# Fitting a nanobody to an Alba-like domain

How can one binder satisfy a surface that is partly oily and partly polar? The site here, on an Alba-like domain-containing DNA/RNA-binding protein from Ichthyophthirius multifiliis, spans a helix and the neighbouring strands. Hydrophobic residues lie beside acids and amides, which give up hydrogen bonds to water when covered.

Target sequence: MSEQQQNQRQQHNSSTINVSRTTTSRTIQTRIKGALNHHEKVTVSGIGSAVENVVQSVAELQQKKLVVIAKTTTNLANQQSQRQSHQLLVELTRGEEFKLGGNQQQEQN

Starting nanobody (VHH) sequence: QVQLQESGGGLVQAGGSLRLSCAASGSNSPFLVAGWYRQAPGKQREFVAISLLGAIVYAGSVKGRFTISRDNAKNTVYLQMNSLEPEDTAVYYCNVWVGGNRYWGQGTQVTVSA

This is the structural model for those sequences.
Amino acid sequence: MSEQQQNQRQQHNSSTINVSRTTTSRTIQTRIKGALNHHEKVTVSGIGSAVENVVQSVAELQQKKLVVIAKTTTNLANQQSQRQSHQLLVELTRGEEFKLGGNQQQEQN
Amino acid sequence: QVQLQESGGGLVQAGGSLRLSCAASGSNSPFLVAGWYRQAPGKQREFVAISLLGAIVYAGSVKGRFTISRDNAKNTVYLQMNSLEPEDTAVYYCNVWVGGNRYWGQGTQVTVSA
């Protein structure tokens, strides 16, 4: 992307991907890579058992050096109910092997 | 091929401590990710402590009381649990990512009595 397109995207430049317990690591990774083509920072969020999938997808992308963890946050979700669940939020930036535009083809898998 | 063996659970009174261990066999690679999860009766499995590359994360309810650690030479991850409360009662599972694959332990029961 050009520097001008990066500046325009910075006006919209955070994105949050909320995952469910059924969202596969592959789908999460595809969404992360797609969002990092358009945003400087992408937050992936999972609640309760969905955290397992967040962790797996982030770890696989870290192994490929496609992402770097910038920040982690934990919260209690569903505080209005007796079924409170822990939420994990992982804020990611592009890793050293990330190539703008080049990683979108992995959605085809 | 990779097998996980969990140990260290049991019955303990509130305020007590336990140390959980999860040892992997069948792989010489260090863990990429290691973590502890728990499931209480009637609840979904939730994370407790996760050792990611570049970050250690604790659930807020255990922060300051529980410590995750690794011994990569032994392919083992630990959970030191201090100041245990009845609400910590659950089956605890280790989860590791090693050699490109994710493995779950069979679970170990922790019961904290008042």

Numbering is sequential along each chain, with no antibody scheme applied. The target's helix presents V51, E52, N53, V55, Q56, V58, A59, E60, Q62 and Q63, while its strands supply I69, T72, T74, H86 and L88.

All structures and binding effects below come from computation, not measurement. Each mutant is made from and compared with the parent, the best design up to that point. Changes always refer to the binder.

## Mutant 1: L32->F

Scored against the parent, L32->F has equivalent predicted binding. In CDR1, the leucine rests against the target's Q63, and the phenylalanine extends to target A59 and Q62 as well. Covering more of this largely polar end of the helix apparently earns little, and the parent stays.

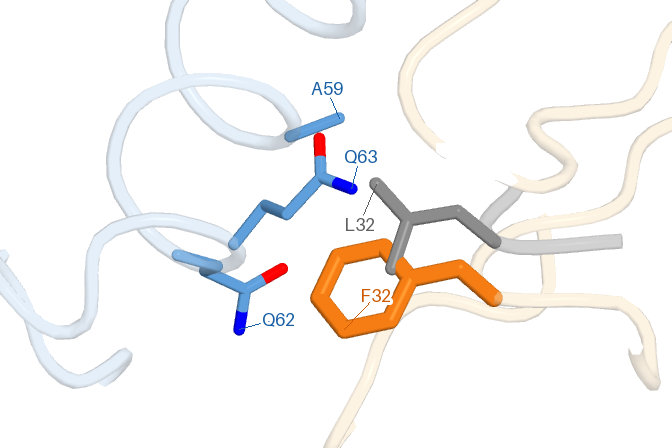
L32->F near target A59, Q62 and Q63, with the old side chain gray, the new one orange and target residues blue. Each close-up shows one of several predicted models, with close polar atoms joined by dashes; some don't hold up in repeat predictions, and the text doesn't count them.

## Mutant 2: I50->V, L52->M, W97->L

Carrying I50->V, L52->M and W97->L, the binder outperforms the parent in predicted binding. In CDR2, positions 50 and 52 both stay on target V55, although the methionine lacks the leucine's contact with target I69. In CDR3, the tryptophan lies across target A59, E60 and Q63, whereas the smaller leucine meets target Q56. Binder R102 also gains a hydrogen bond to target N53. No single change can take the credit, and all three enter the new parent.

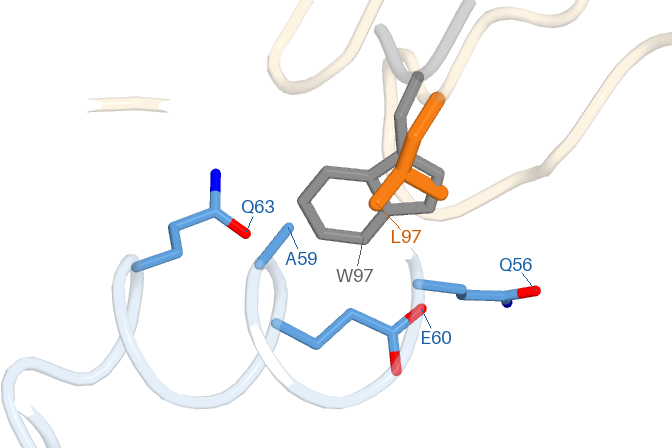
W97->L with target Q56, A59, E60 and Q63.

## Mutant 3: L32->Y

With L32->Y, the modelled interaction keeps the parent's strength. L32 now touches target A59, E60 and Q63, and tyrosine retains A59 and Q63. Its hydroxyl finds no hydrogen-bond partner on the target, and contacts elsewhere come and go without net benefit. Leucine remains.

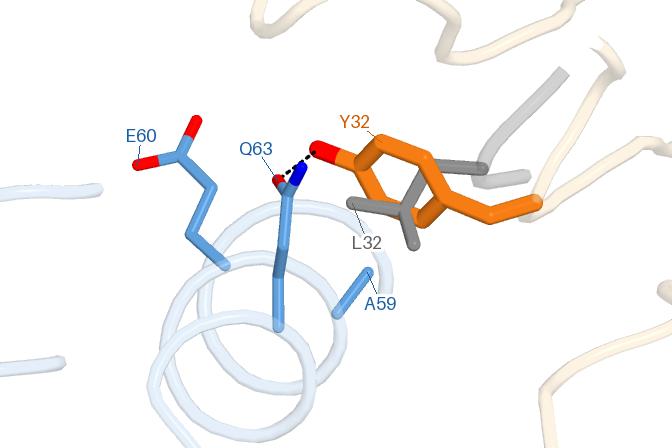
L32->Y beside target A59, E60 and Q63.

## Mutant 4: V50->A

V50->A is expected to bind more weakly than the parent. Alanine still reaches target V55, but the binder's framework residue F47 loses touch with target T74 and H86. Removing two methyl groups probably leaves this hydrophobic region underfilled and loosens the packing nearby. The change is dropped.

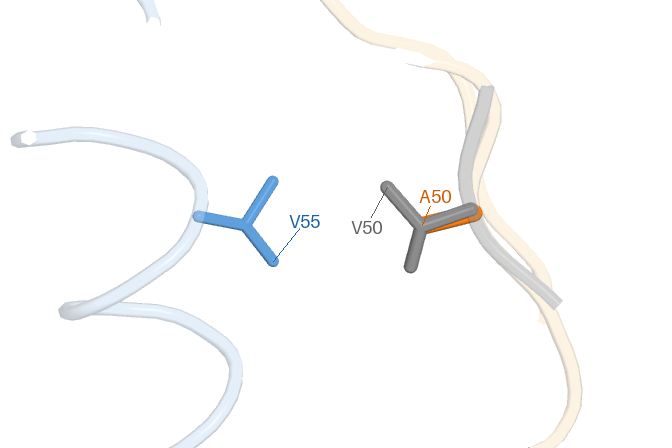
V50->A opposite target V55.

## Mutant 5: R102->G

R102->G appears strongly unfavorable to predicted binding. The parent's CDR3 arginine lies against target E52 and hydrogen-bonds to its backbone, as well as to target N53 and Q56. Glycine has no side chain to do this work, and the mutant cannot be placed on the target reliably. The arginine looks like an anchor, and it stays.

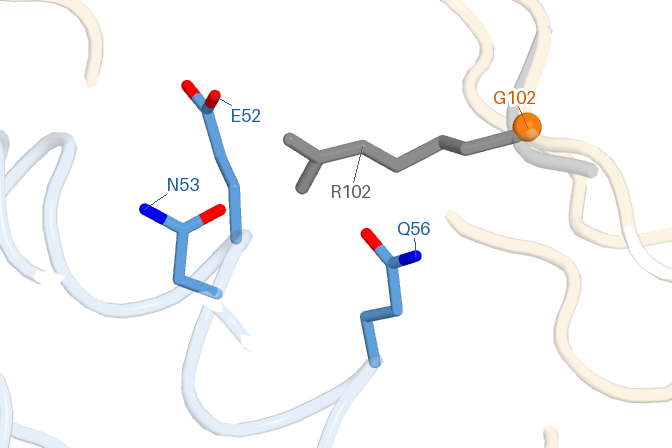
R102->G, laid onto the parent's pose, with target E52, N53 and Q56.

## Mutant 6: M52->V, A55->E, V57->F

Together, M52->V, A55->E and V57->F are judged far worse than the parent in computed binding. In the parent's CDR2, M52 meets target V55, A55 grazes target I69 and T72, and V57 sits on target T72 and L88. The mutant has no dependable pose from which to read new contacts. A shorter side chain, a charge near hydrophobic surface or a bulky ring could each be responsible, and none is kept.

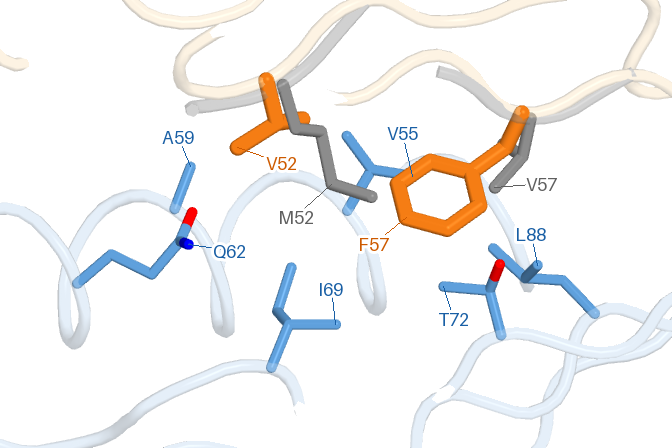
V57->F and M52->V, laid onto the parent's pose, with target V55, A59, Q62, I69, T72 and L88.

## Mutant 7: A55->L

The binder carrying A55->L matches the parent in predicted binding. Leucine settles against target I69 and T72, which alanine only brushes. Binder M52 also picks up target A59, but binder V57 loses target L88, so the gains may be offset. The parent keeps alanine.

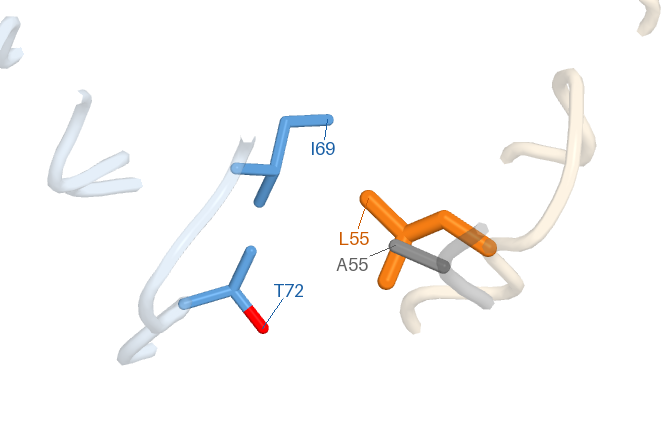
A55->L next to target I69 and T72.

## Mutant 8: L32->T

The computed interaction of L32->T is about as strong as the parent's. Of the leucine's partners, target A59, E60 and Q63, threonine keeps only Q63, while binder V33 takes up contact with target A59. Since aromatic and small polar side chains fare alike, position 32 seems permissive. The parent is unchanged.

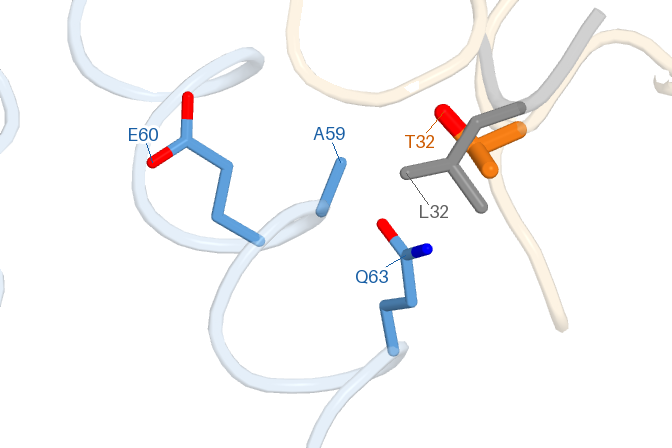
L32->T with target A59, E60 and Q63.

## Mutant 9: V33->I

V33->I is predicted to show weaker binding than the parent. This CDR1 valine touches target V55, and isoleucine adds target A59, while binder E46 loses target H86. That last loss also occurs in neutral mutants, so the contacts do not readily explain the decline. Valine is retained.

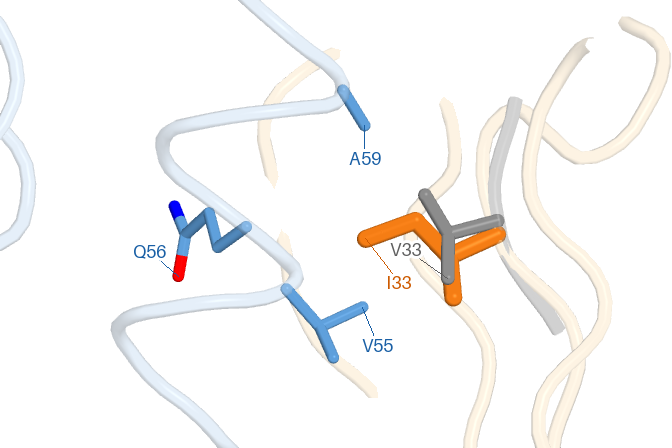
V33->I facing target V55, Q56 and A59.

## Mutant 10: L32->V, Y58->E, A59->D

The combination of L32->V, Y58->E and A59->D seems unfavorable to predicted binding. Valine at 32 keeps only target Q63, and position 58 skims target T74 both before and after. At binder position 59, aspartate preserves the alanine's contact with target H86 and adds a hydrogen bond to it. Given the tolerance at 32, the two new acids are the likelier cause, perhaps because they are costly to strip of water, but neither is tested alone. The parent stands.

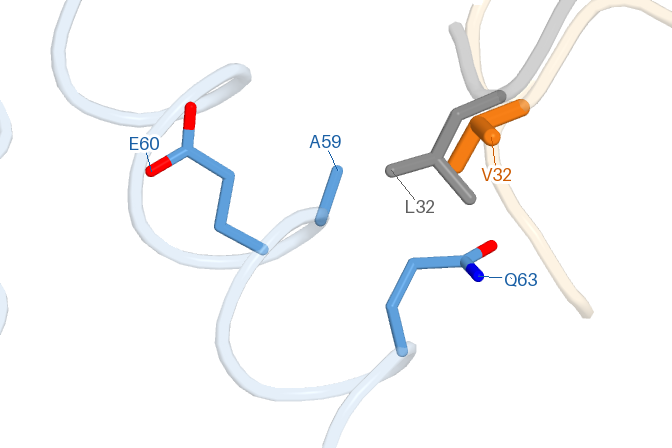
L32->V near target A59, E60 and Q63.

## Mutant 11: R102->N

Compared with the parent, R102->N is judged far worse in modelled binding. The arginine's hydrogen bonds to target E52, N53 and Q56 give way to a glancing contact with Q56. The pose shifts, and binder F47 loses target H86. Polarity alone seems insufficient, as asparagine lacks both the reach and the positive charge. Arginine stays.

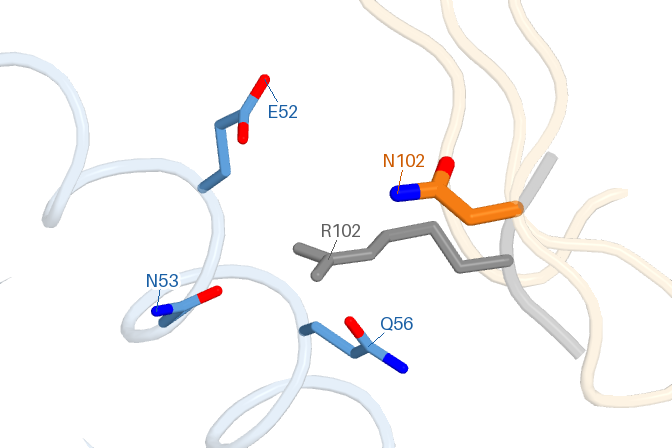
R102->N with target E52, N53 and Q56.

## Mutant 12: V50->F, L53->I, G100->L

With V50->F, L53->I and G100->L, the binder underperforms the parent in predicted binding. Phenylalanine adds target V51 to the valine's contact with target V55. Isoleucine at 53 keeps the backbone hydrogen bond to target Q62 but loses the leucine's packing against it. In CDR3, leucine covers target E60 and Q63, where glycine only skirts E60. Crowding, lost packing or a greasy group against an acid might each contribute, and the set is discarded.

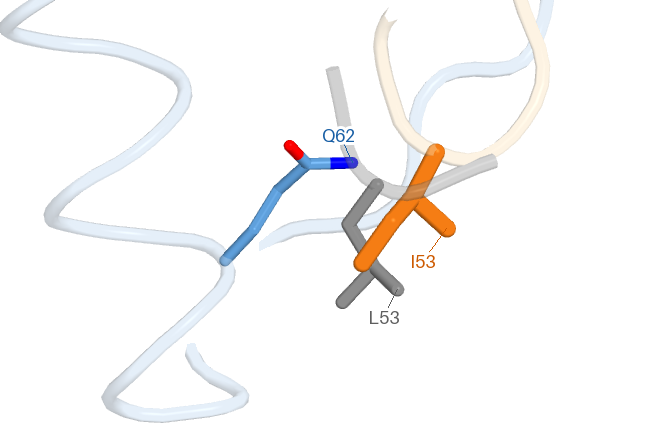
L53->I beside target Q62.

## Mutant 13: V57->Y

The predicted interaction of V57->Y loses a great deal of strength against the parent. Tyrosine keeps the valine's partners, target T72 and L88, and adds target V55 and T74. Touching more residues need not mean fitting better: the rigid ring may be too large here, and its hydroxyl gains no hydrogen bond to the target. Valine remains.

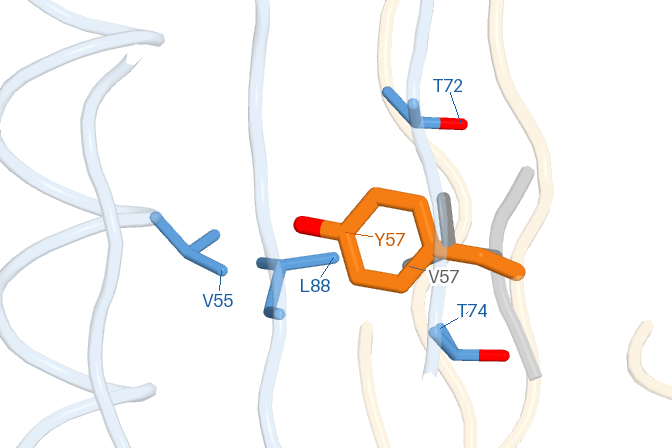
V57->Y among target V55, T72, T74 and L88.

## Mutant 14: A55->W, V57->W, L97->H

A mutant with A55->W, V57->W and L97->H is expected to bind far more weakly than the parent. W55 presses on target I69 and T72, which alanine scarcely meets. W57 keeps target T72 and L88, hydrogen-bonds to T72 and reaches target V55, while binder M52 trades that valine for target A59. Position 97 moves from target Q56 to E60. The result fits the idea of crowding at 57, though it cannot isolate that cause. None of the changes is adopted.

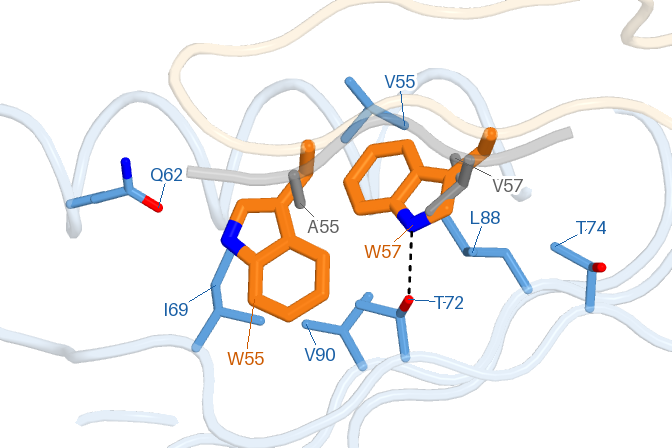
V57->W and A55->W with target V55, Q62, I69, T72, T74, L88 and V90.

## Mutant 15: V57->L

V57->L appears inconsequential for predicted binding. Like valine, leucine rests on target T72 and L88, and binder M52 gains target V58 and A59. This spot seems to accept a modestly larger aliphatic group, whereas every mutant with an aromatic ring here has fared far worse. The parent keeps valine.

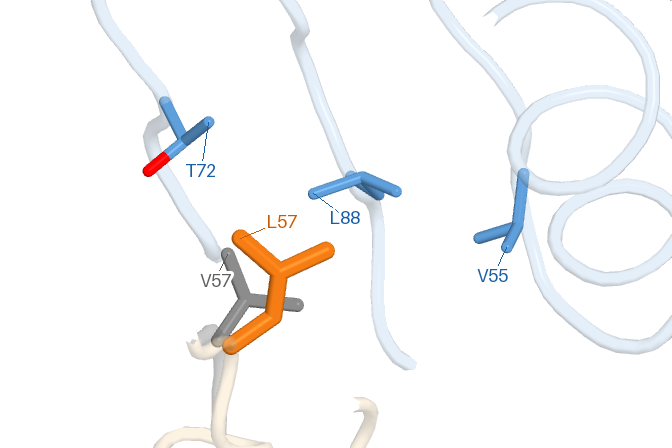
V57->L against target V55, T72 and L88.

## Mutant 16: V50->A, A55->Q, R102->L

Scored against the parent, the trio V50->A, A55->Q and R102->L is far worse in predicted binding. No trustworthy pose emerges to compare with the parent, where V50 meets target V55, A55 brushes target I69 and T72, and R102 bonds to target E52, N53 and Q56. V50->A is already unfavorable alone, and a leucine side chain cannot donate the arginine's hydrogen bonds. The glutamine's effect is unknown, and all three are dropped.

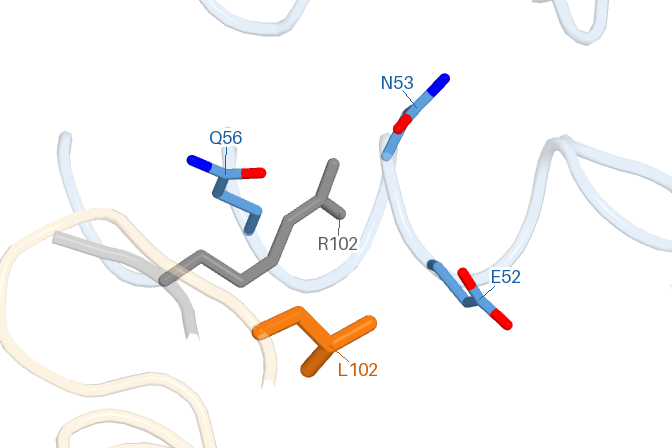
R102->L with target E52, N53 and Q56.

## Mutant 17: V50->I

Carrying V50->I, the binder outperforms the parent in computed binding. Both side chains contact target V55, so the benefit probably comes from an extra carbon filling the same space more snugly. Predicted binding thus rises from alanine to valine to isoleucine. This restores the starting residue and suggests that mutant 2 owed its gain to its other changes. I50 enters the new parent.

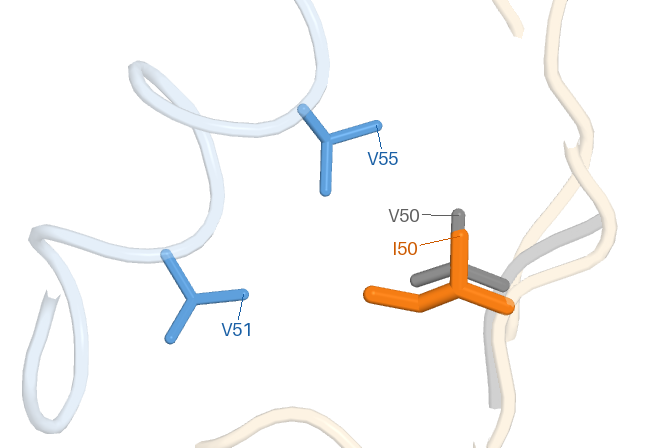
V50->I near target V51 and V55.

## Mutant 18: L53->G, G54->E, L97->W

With L53->G, G54->E and L97->W, the modelled interaction loses strength against the parent. The binder adopts a different pose, in which position 53 gives up its backbone hydrogen bond to target Q62 and only grazes target T72. Position 54, previously without a stable partner, makes a backbone hydrogen bond to T72. Tryptophan at 97 spreads from target Q56 onto V55 and A59. Moving a glycine may reshape CDR2, but the causes cannot be separated, and the parent stays.

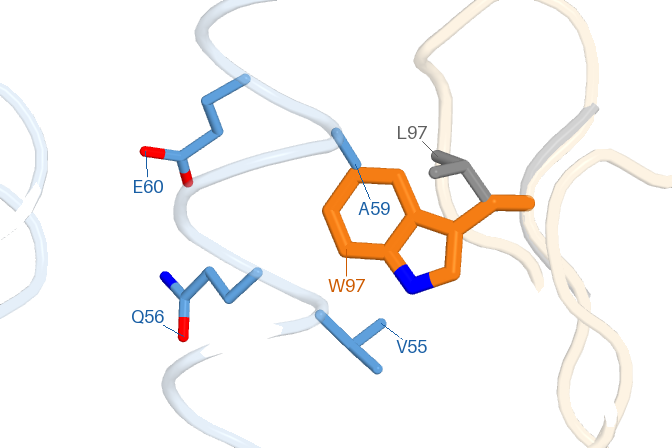
L97->W with target V55, Q56, A59 and E60, the parent laid onto the new pose.

## Mutant 19: L97->N

L97->N is predicted to bind more strongly than the parent. Leucine merely leans on target Q56, whereas asparagine hydrogen-bonds to target Q56 and E60, plausibly repaying the cost of displacing their water. Binder R102 lets go of target E52, and binder L32 of target A59. Meanwhile binder V33, M52 and L53 gain packing against target A59, I69 and Q62, respectively. The change is carried forward.

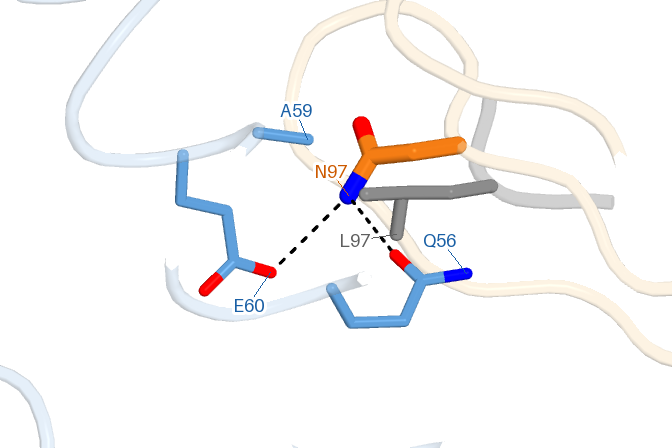
L97->N with target Q56, A59 and E60.

## The resulting design

Mutant 19 is the best design overall. It differs from the start only by L52->M and W97->N, yet its predicted binding is far better, and its interface is modelled with confidence.

Final sequence: QVQLQESGGGLVQAGGSLRLSCAASGSNSPFLVAGWYRQAPGKQREFVAISMLGAIVYAGSVKGRFTISRDNAKNTVYLQMNSLEPEDTAVYYCNVNVGGNRYWGQGTQVTVSA

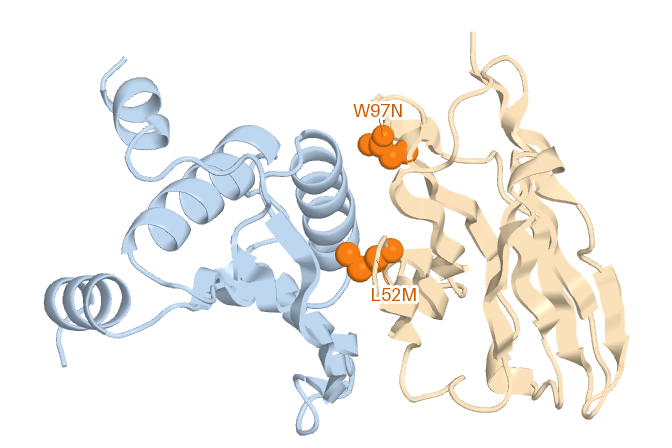
The whole final complex, with the target pale blue, the binder pale orange and the side chains that differ from the start as orange spheres.

## What this target wants from a binder

On the polar part of the helix, the predictions favor side chains that make hydrogen bonds. Binder R102 is the clearest requirement, as every mutant lacking it fares far worse. In the final model it hydrogen-bonds to target S25, N53 and S57 and forms a salt bridge with target E60. Asparagine is preferred to leucine at 97, where it engages target Q56 and E60.

On the hydrophobic patch, the predictions favor aliphatic side chains of matched size: isoleucine at 50 and valine at 33 against target V55, and valine or leucine at 57 against target T72 and L88. Binder M52 spans target V55, V58 and I69, and binder L53 holds target Q62, though neither is tested alone. The framework contributes too, with F47 on the target's strands, Y37 and W104 against target E52, and R45 in a salt bridge with it. These framework residues are never varied.

Position 32 accepts varied side chains and position 55 accepts leucine, without predicted gain. The predictions argue against replacing R102, shrinking position 50, enlarging 33 to isoleucine or putting an aromatic ring at 57. New acids in CDR2 also deserve caution, although they appear only in combinations. Throughout, a side chain's size and polarity are a better guide to predicted binding than how much of the target it touches.